The target was chorismate mutase from Pseudomonas.

Target sequence: MLSSCLPRPSRLGFAALALLSLLTACTSTRHPPEALAPLLGDIEQRLALATPVALSKWDSGQPVEDRPRERQVIDRAAERAREWQVDPAWARQLFADQIEASKISQHASLDAWKRQGQAPQTPRLNLATQIRPALDDLQERMLQDMAHFAPYRADGACRQWLADRQRQVQGDASYLQAWHQATASLCAR

Starting minibinder sequence: QATKKEKKKRALIIFQAIMMQQIEQFESAMKNSSNDEEKEEAEKLFKKRFERLLKQFLEDYKKQ

Structure prediction before any mutation:
């Protein structure tokens, strides 16, 4: 398929059939790179860890926001990005988005539990010894998958690829807001 | 450096968190569905996501 979706007009009849075929073929060939789904999966997995973090904070009474630690996580992500040949500026933006998305989800959970009068009575994970090491492992996988997606960030279809995936996302309004926040820096444009 | 056993535990933690979230999202989608077609779509999407998550978990687990 030629990259042109705006072919020159030609004689009626055969030209009309050719133009229709080109337009149909052009729209049918724009699909996401295979690198997109793994990166989105990593983002969704990181966002899912917001729930056990919120449970820990429910128990301890610690605030959701921790600006010094948030800066440390972002700085570490940028440092680690070089090891994976990922643009450190992109890593800063994407991981800042992950933190903001996690905070959206944590606040939504804590607010809902306050209204209910209790949090889920589920086994707790330790924030320092279980949850944070898991986030660190996921960060390394995310950086690797970011490297695979990086060549496609500036593609003119990038926003459409995300919009198509967003329509498949299931969740309440707060989850959809968090998902949107978490994916805000995937496309360069 | 984390041991193989520690890395496997971390993969299990990630998988458990995602499964709980996916179950909650599925229950919400079923509750918000107004007809059989929407329910079937919610089931289809849940199965697809579960298969993807299971595949990722097994890959992560085996890499340890």
């Amino acid at each position: 398929m030629l990259s042109s979706c705006l072919p020159r007009p030609s004689r009626l009849g055969f030209a009309a059939l050719a133009l229709l075929s080109l337009l149909t073929a052009c729209t049918s060939t724009r699909h996401p790179p295979e690198a997109l789904a793994p990166l989105l999966g990593d983002i969704e997995q990181r966002l899912a860890l917001a729930t056990p973090v919120a449970l820990s904070k429910w128990d301890s009474g610690q605030p959701v926001e921790d600006r010094p630690r948030e800066r440390q996580v972002i700085d570490r992500a940028a440092e680690r990005a070089r090891e994976w040949q990922v643009d450190p500026a992109w890593a800063r933006q994407l991981f800042a988005d992950q933190i903001e998305a996690s905070k959206i989800s944590q606040h939504a959970s804590l607010d809902a539990w306050k209204r209910q009068g209790q949090a889920p009575q589920t086994p707790r994970l330790n924030l320092a010894t279980q949850i944070r090491p898991a986030l660190d492992d996921l960060q390394e996988r995310m950086l690797q998958d970011m490297a695979h997606f990086a060549p496609y960030r500036a593609d003119g279809a990038c926003r459409q690829w995300l919009a198509d995936r967003q329509r498949q996302v299931q969740g309440d309004a707060s989850y959809l807001q968090a998902w949107h926040q978490a994916t805000a820096s995937l496309c360069a444009r | 450096q984390a041991t193989k056993k520690e890395k496997k535990k971390r993969a299990l933690i990630i998988f458990q968190a995602i499964m709980m979230q996916q179950i909650e999202q599925f229950e919400s989608a079923m509750k918000n569905s107004s007809n059989d077609e929407e329910k079937e779509e919610a089931e289809k999407l849940f199965k697809k996501r579960f298969e993807r998550l299971l595949k990722q978990f097994l890959e992560d687990y085996k890499k340890q």

All structures, and all gains, losses and ties in binding, were computational estimates rather than measurements.

The first design, Q21M+Q25L, was predicted to destabilize the complex relative to the starting binder. On the binder's first helix, Gln25 had hydrogen-bonded to the backbone of target Gln170 and rested against Tyr175. Leucine cannot make that bond and found no lasting contact. Binder Met21 kept its predecessor's contact with target Ala48 but traded Tyr175 for Thr51. Both changes were dropped.

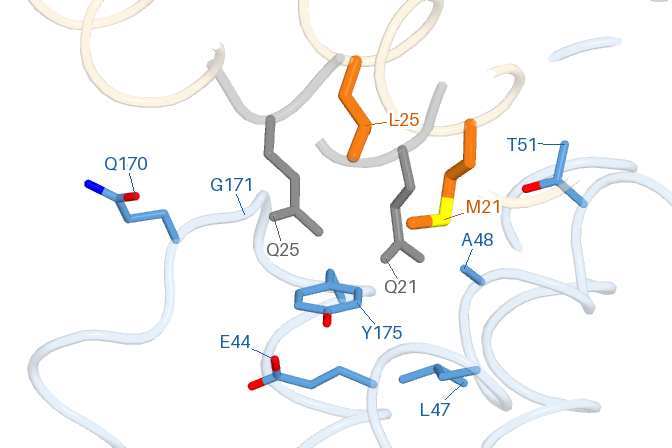
Q21M+Q25L near target Ala48, Thr51, Gln170 and Tyr175, with old side chains in gray, new ones in orange and target residues in blue. Only one of the repeated predictions is pictured each time, with dashes for its possible hydrogen bonds; the text counts only contacts that most of the models share.

With K7E, the binder was predicted to bind less strongly than the starting design. Lys7, early in the first helix, had formed a salt bridge with target Asp137. Glutamate carries the same charge as that aspartate and made no steady contact, which probably explained the loss. Lys7 stayed.

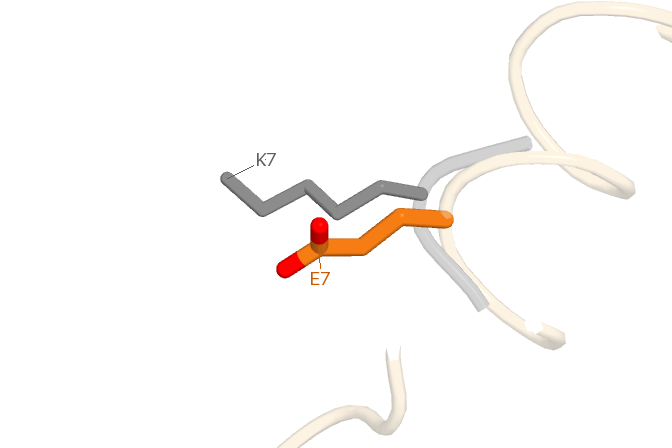
K7E, with the old binder laid onto the new pose and no target residue near enough to be drawn.

Under Q21H, the modelled interaction was essentially unaffected. Histidine lay against target Ala48 and Tyr175 as glutamine had, so a ring seemed to fit there without adding anything. Elsewhere, the binder's second helix gained contacts with target Gln168 and Gln170, while its first lost contacts with target Gln45 and Leu49. The change was not kept.

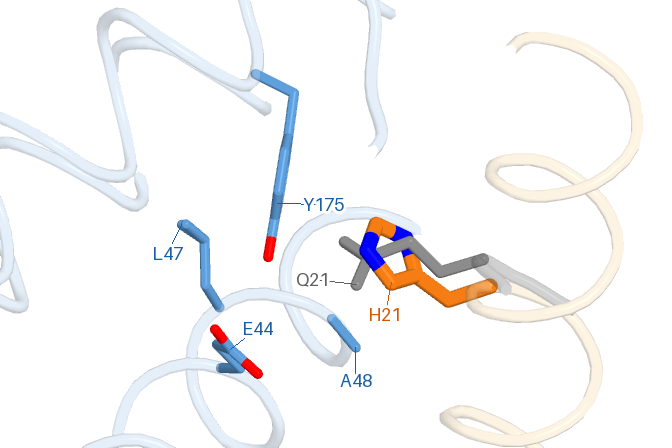
Q21H beside target Ala48 and Tyr175.

The binder with Q21M alone was expected to bind about as avidly as the best design so far, still the starting one. Methionine preserved the contacts with target Ala48 and Tyr175, suggesting that position 21 did not need a polar group. This also pointed to Q25L, alone or in combination, as the cost in the first design. Gln21 was retained.

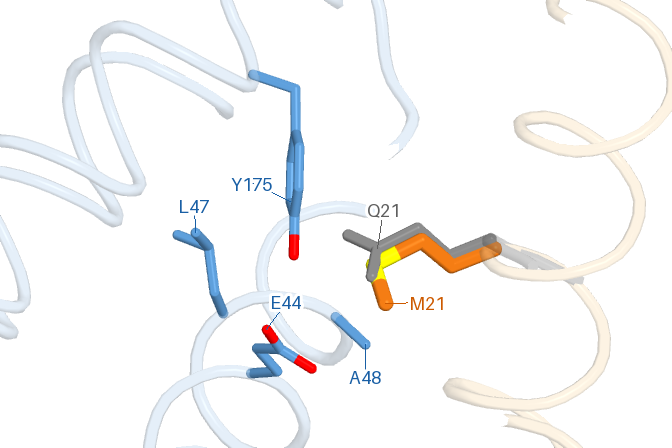
Q21M beside target Ala48 and Tyr175.

R49K+Q56L came out as a predicted loser for binding. On the binder's second helix, Arg49 had lain against target Gln170 and hydrogen-bonded to it, whereas the shorter lysine hardly reached it. Binder Gln56 had only grazed target Gln45 and Arg141, and leucine lost even that. Either change could have been responsible, and neither was carried forward.

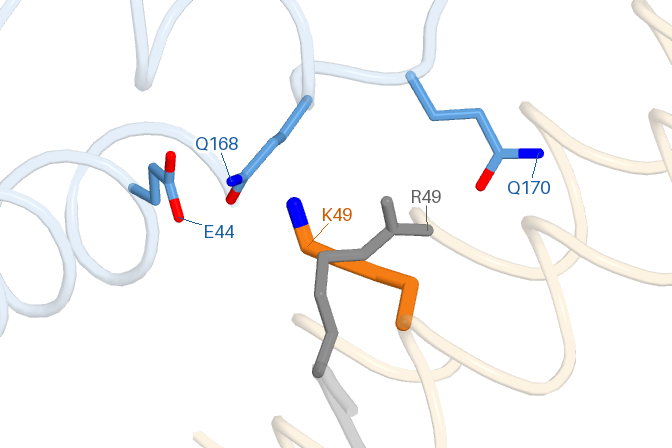
R49K near target Glu44, Gln168 and Gln170.

S28W+L45F was predicted to stabilize the complex greatly. Binder Ser28 had made no lasting contact, but tryptophan reached Gly171 and Asp172 in a target loop. On the second helix, Phe45 spread across target Gln168, Val169 and Gln170, where leucine had met only Gln170. Broad aromatic rings plausibly covered this surface better, although the credit could not be divided between them. The binder also gained hydrogen bonds from Gln22 to target Tyr175 and from Gln25 to the backbone of target Asp172. This became the best design so far.

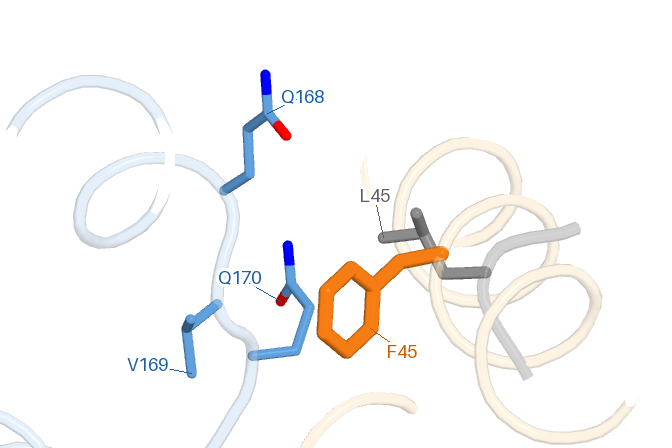
L45F against target Gln168, Val169 and Gln170.

Edited by Q21R+W28F+R49A+Q56L, that binder was predicted to bind far less strongly. Arg21 held on to target Tyr175 but not Ala48, and the smaller Phe28 reached target Asp172 but not Gly171. Ala49 gave up the salt bridge that binder Arg49 had by then formed with target Glu44, and Leu56 made no steady contact. The binder also shifted on the target, and its Lys7 parted from target Asp137. No single cause could be picked out, and the design was set aside.

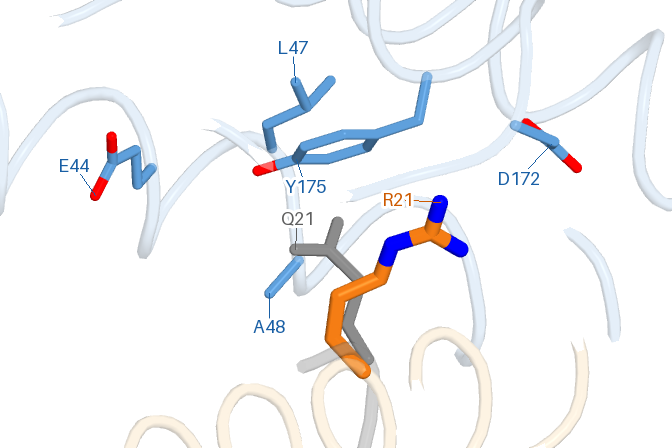
Q21R near target Ala48, Asp172 and Tyr175.

Under I13L+Q22V+R49V+D60T, the modelled interaction was disfavoured. Binder Ile13 had nestled against target Leu125 and Gln130, which the differently branched leucine only brushed. The valines could not replace the hydrogen bond from Gln22 to target Tyr175 or the salt bridge from Arg49 to target Glu44. Neutral Thr60 gave up the salt bridge to target Arg141, and binder Lys7 again lost its own. New contacts with target Leu49 and Thr51 apparently did not compensate, and none of the changes was kept.

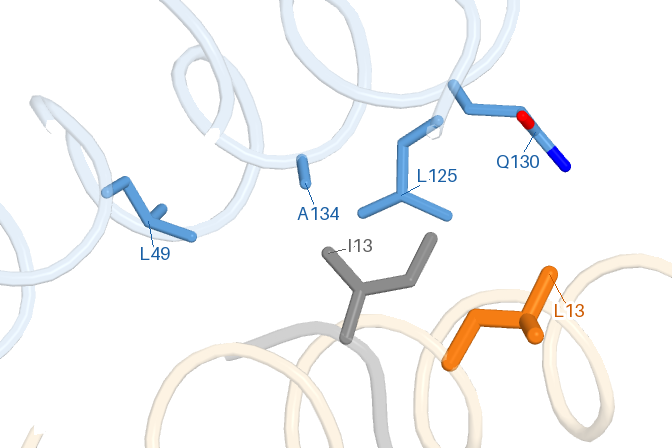
I13L near target Leu125, Gln130 and Ala134.

The binder with A42N was expected to bind about as avidly as the best design so far. Alanine and asparagine at this second-helix position both just skimmed target Gln170, so the added amide seemed to have little to do. Hydrogen bonding to target Tyr175 passed from binder Gln22 to Gln21 and Gln25, with no evident net benefit. Ala42 stayed.

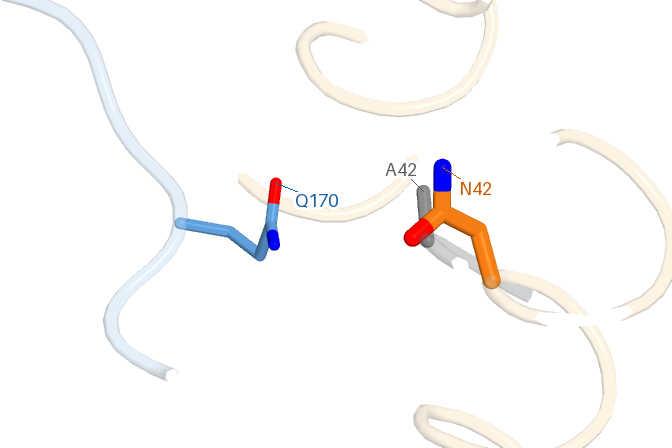
A42N beside target Gln170.

E24K was a predicted winner for binding. Neither glutamate nor lysine at this first-helix position touched the target steadily, so direct contacts did not explain the gain. Nearby, binder Gln25 and Trp28 settled against target Gln170, and Gln25 hydrogen-bonded to target Tyr175 while Gln22 ceased to. The reversed charge may have acted at a distance, perhaps favouring an approach to target Asp172. This became the best design so far.

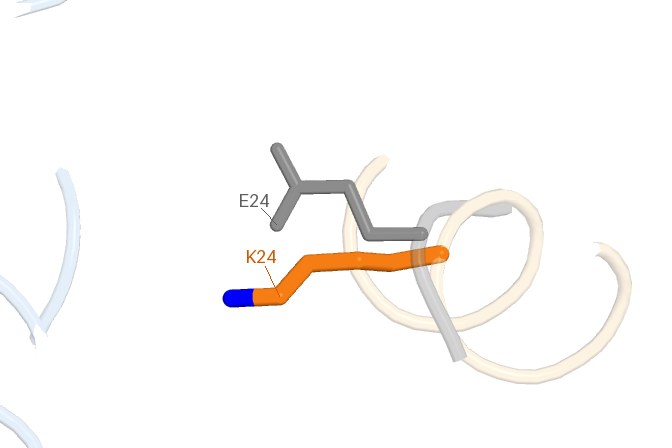
E24K, with no target residue close enough to be shown.

R10Q+W28I+F46R+R49K was computed to destabilize the complex. Binder Gln10 still lay against target Pro133 and Ala134, but lacked the charge for arginine's salt bridge to Asp137. Ile28 scarcely met the target loop that tryptophan had covered from Gln170 to Asp172, and Arg46 lost phenylalanine's contact with Gln170. Lys49 preserved the salt bridge to target Glu44, making the other changes the likelier causes. All were discarded.

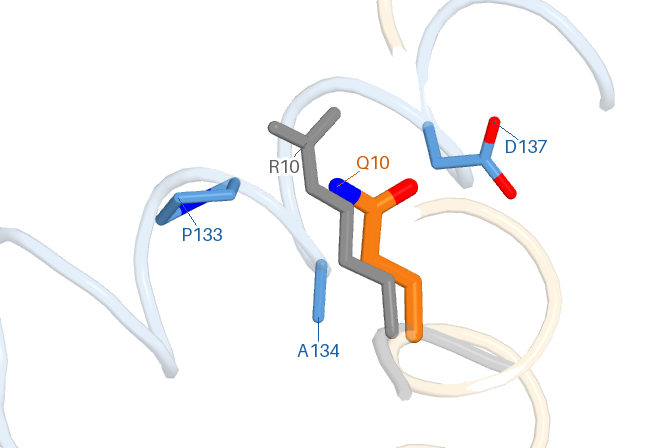
R10Q beside target Pro133, Ala134 and Asp137.

With I13V+Q21H+F45G+Q56M, the binder was predicted to bind much less strongly. The shorter Val13 lost isoleucine's contacts with target Leu125, Gln130 and Ala134, and Gly45 had no side chain to lay on target Gln170. Glycine also tends to weaken helices. His21 kept only target Ala48, while Met56 exchanged a hydrogen bond to target Gln45 for contact with Gly41. Since Q21H had been neutral earlier, the lost bulk at positions 13 and 45 was a plausible cause. The design was not pursued.

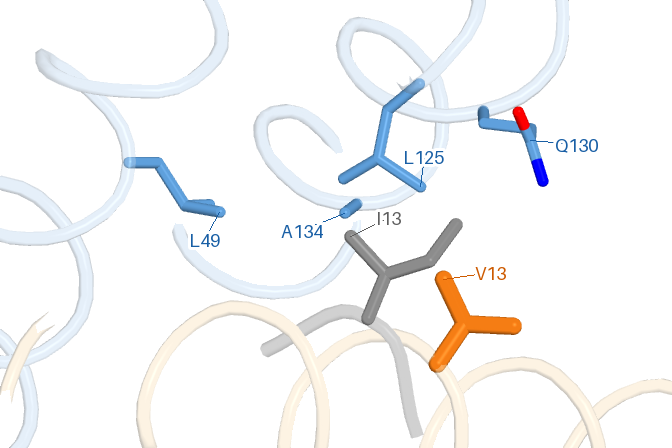
I13V near target Leu125, Gln130 and Ala134.

Under I14Q+A17I, the modelled interaction was strongly disfavoured. Both positions lay in the middle of the first helix's binding face. Ile14 had rested on target Gln45 and Ala134, whereas polar glutamine left them and only grazed Asp137. Ala17 had fitted against target Ala48 and Leu49, and the bulkier isoleucine lost Ala48 while reaching Pro52 and Leu125. It may have wedged the helix away, since binder Lys7, Arg10 and Ile13 also lost contacts. Both changes were rejected.

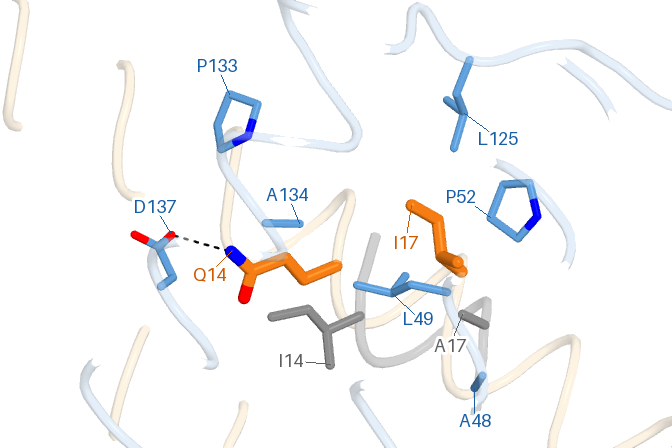
I14Q+A17I among target Ala48, Leu49, Pro52, Leu125, Ala134 and Asp137.

The binder with A17I+Q25S+W28L+L53A was expected to bind far less avidly than the best design so far. Ile17 again met target Pro52 and Leu125, this time losing both Ala48 and Leu49, and the binder shifted position. Ser25 hydrogen-bonded to the backbone of target Gln170 but lost Tyr175. Leu28 kept target Gly171 and Asp172 but not Gln170, and binder position 53 remained marginal. The recurrence of A17I in a large loss suggested crowding, though it was never tried alone. Nothing was carried forward.

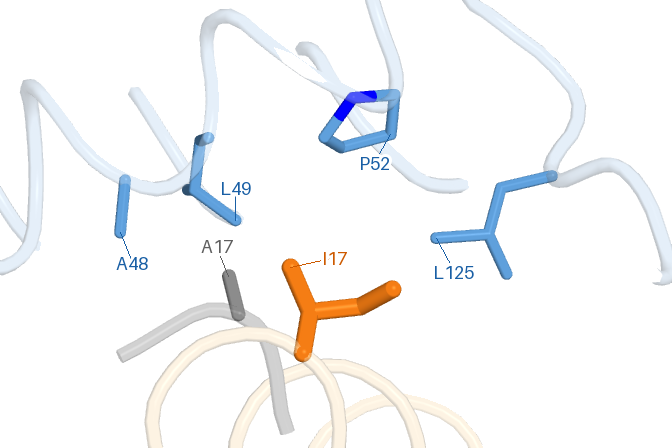
A17I near target Ala48, Leu49, Pro52 and Leu125.

K9E+R49S+L53A+K55R was a predicted winner for binding. Binder Lys9 had made no lasting contact, whereas glutamate hydrogen-bonded to target Gln130. Ser49 gave up the salt bridge to target Glu44, which therefore appeared dispensable in this setting. Ala53 only brushed target Gln45, as leucine had, and binder position 55 stayed clear of the target. Binder Gln25 switched its hydrogen bond from target Tyr175 to the backbone of Gln170. The bond from Glu9 was a plausible source of the gain, but was not isolated. All of these changes were kept.

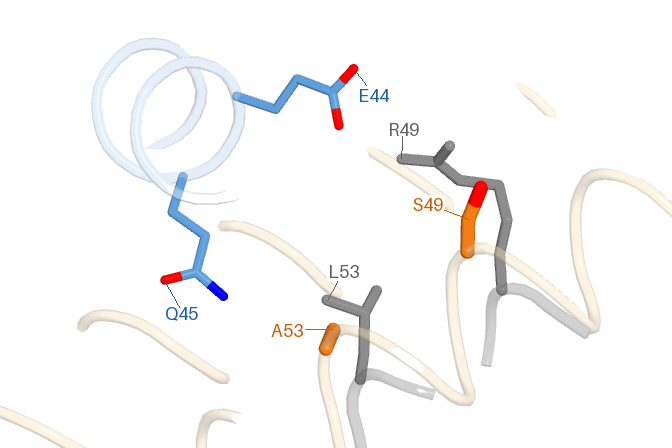
R49S+L53A near target Glu44 and Gln45.

That design was the best overall and was predicted to bind far better than the starting binder, with a confidently modelled interface. It carried K9E+E24K+S28W+L45F+R49S+L53A+K55R.

Final sequence: QATKKEKKERALIIFQAIMMQQIKQFEWAMKNSSNDEEKEEAEKFFKKSFERALRQFLEDYKKQ

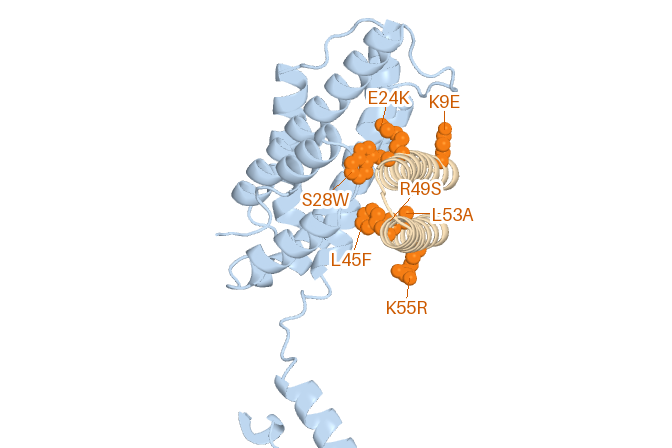
The whole final complex, with the target in pale blue, the binder in pale orange and side chains that differ from the start as orange spheres.

The predictions favoured a binder whose first helix carried most of the interface. At one end, positively charged Lys7 and Arg10 paired with target Asp137, and Glu9 bonded to target Gln130. In the middle, the preferred pattern was isoleucine at binder positions 13 and 14 and a small alanine at 17, with the unvaried Ile18 alongside, covering target Gln45, Ala48, Leu49, Leu125 and Ala134. Binder position 21 accepted glutamine, histidine or methionine against target Ala48 and Tyr175.

At the other end, the target's stretch from Gln168 to Asp172 was best served by a hydrogen-bonding Gln25 and the large aromatic Trp28 and Phe45, with lysine preferred to glutamate at binder position 24. On the second helix, Asp60 supplied a negative partner for target Arg141, while Arg49 could be given up. The predictions argued against a negative charge at binder position 7. With less certainty, since these changes came in groups, they also argued against removing the charge at 10 or 60, reshaping Ile13, making 14 polar, enlarging 17, putting leucine at 25, or shrinking the rings at 28 and 45.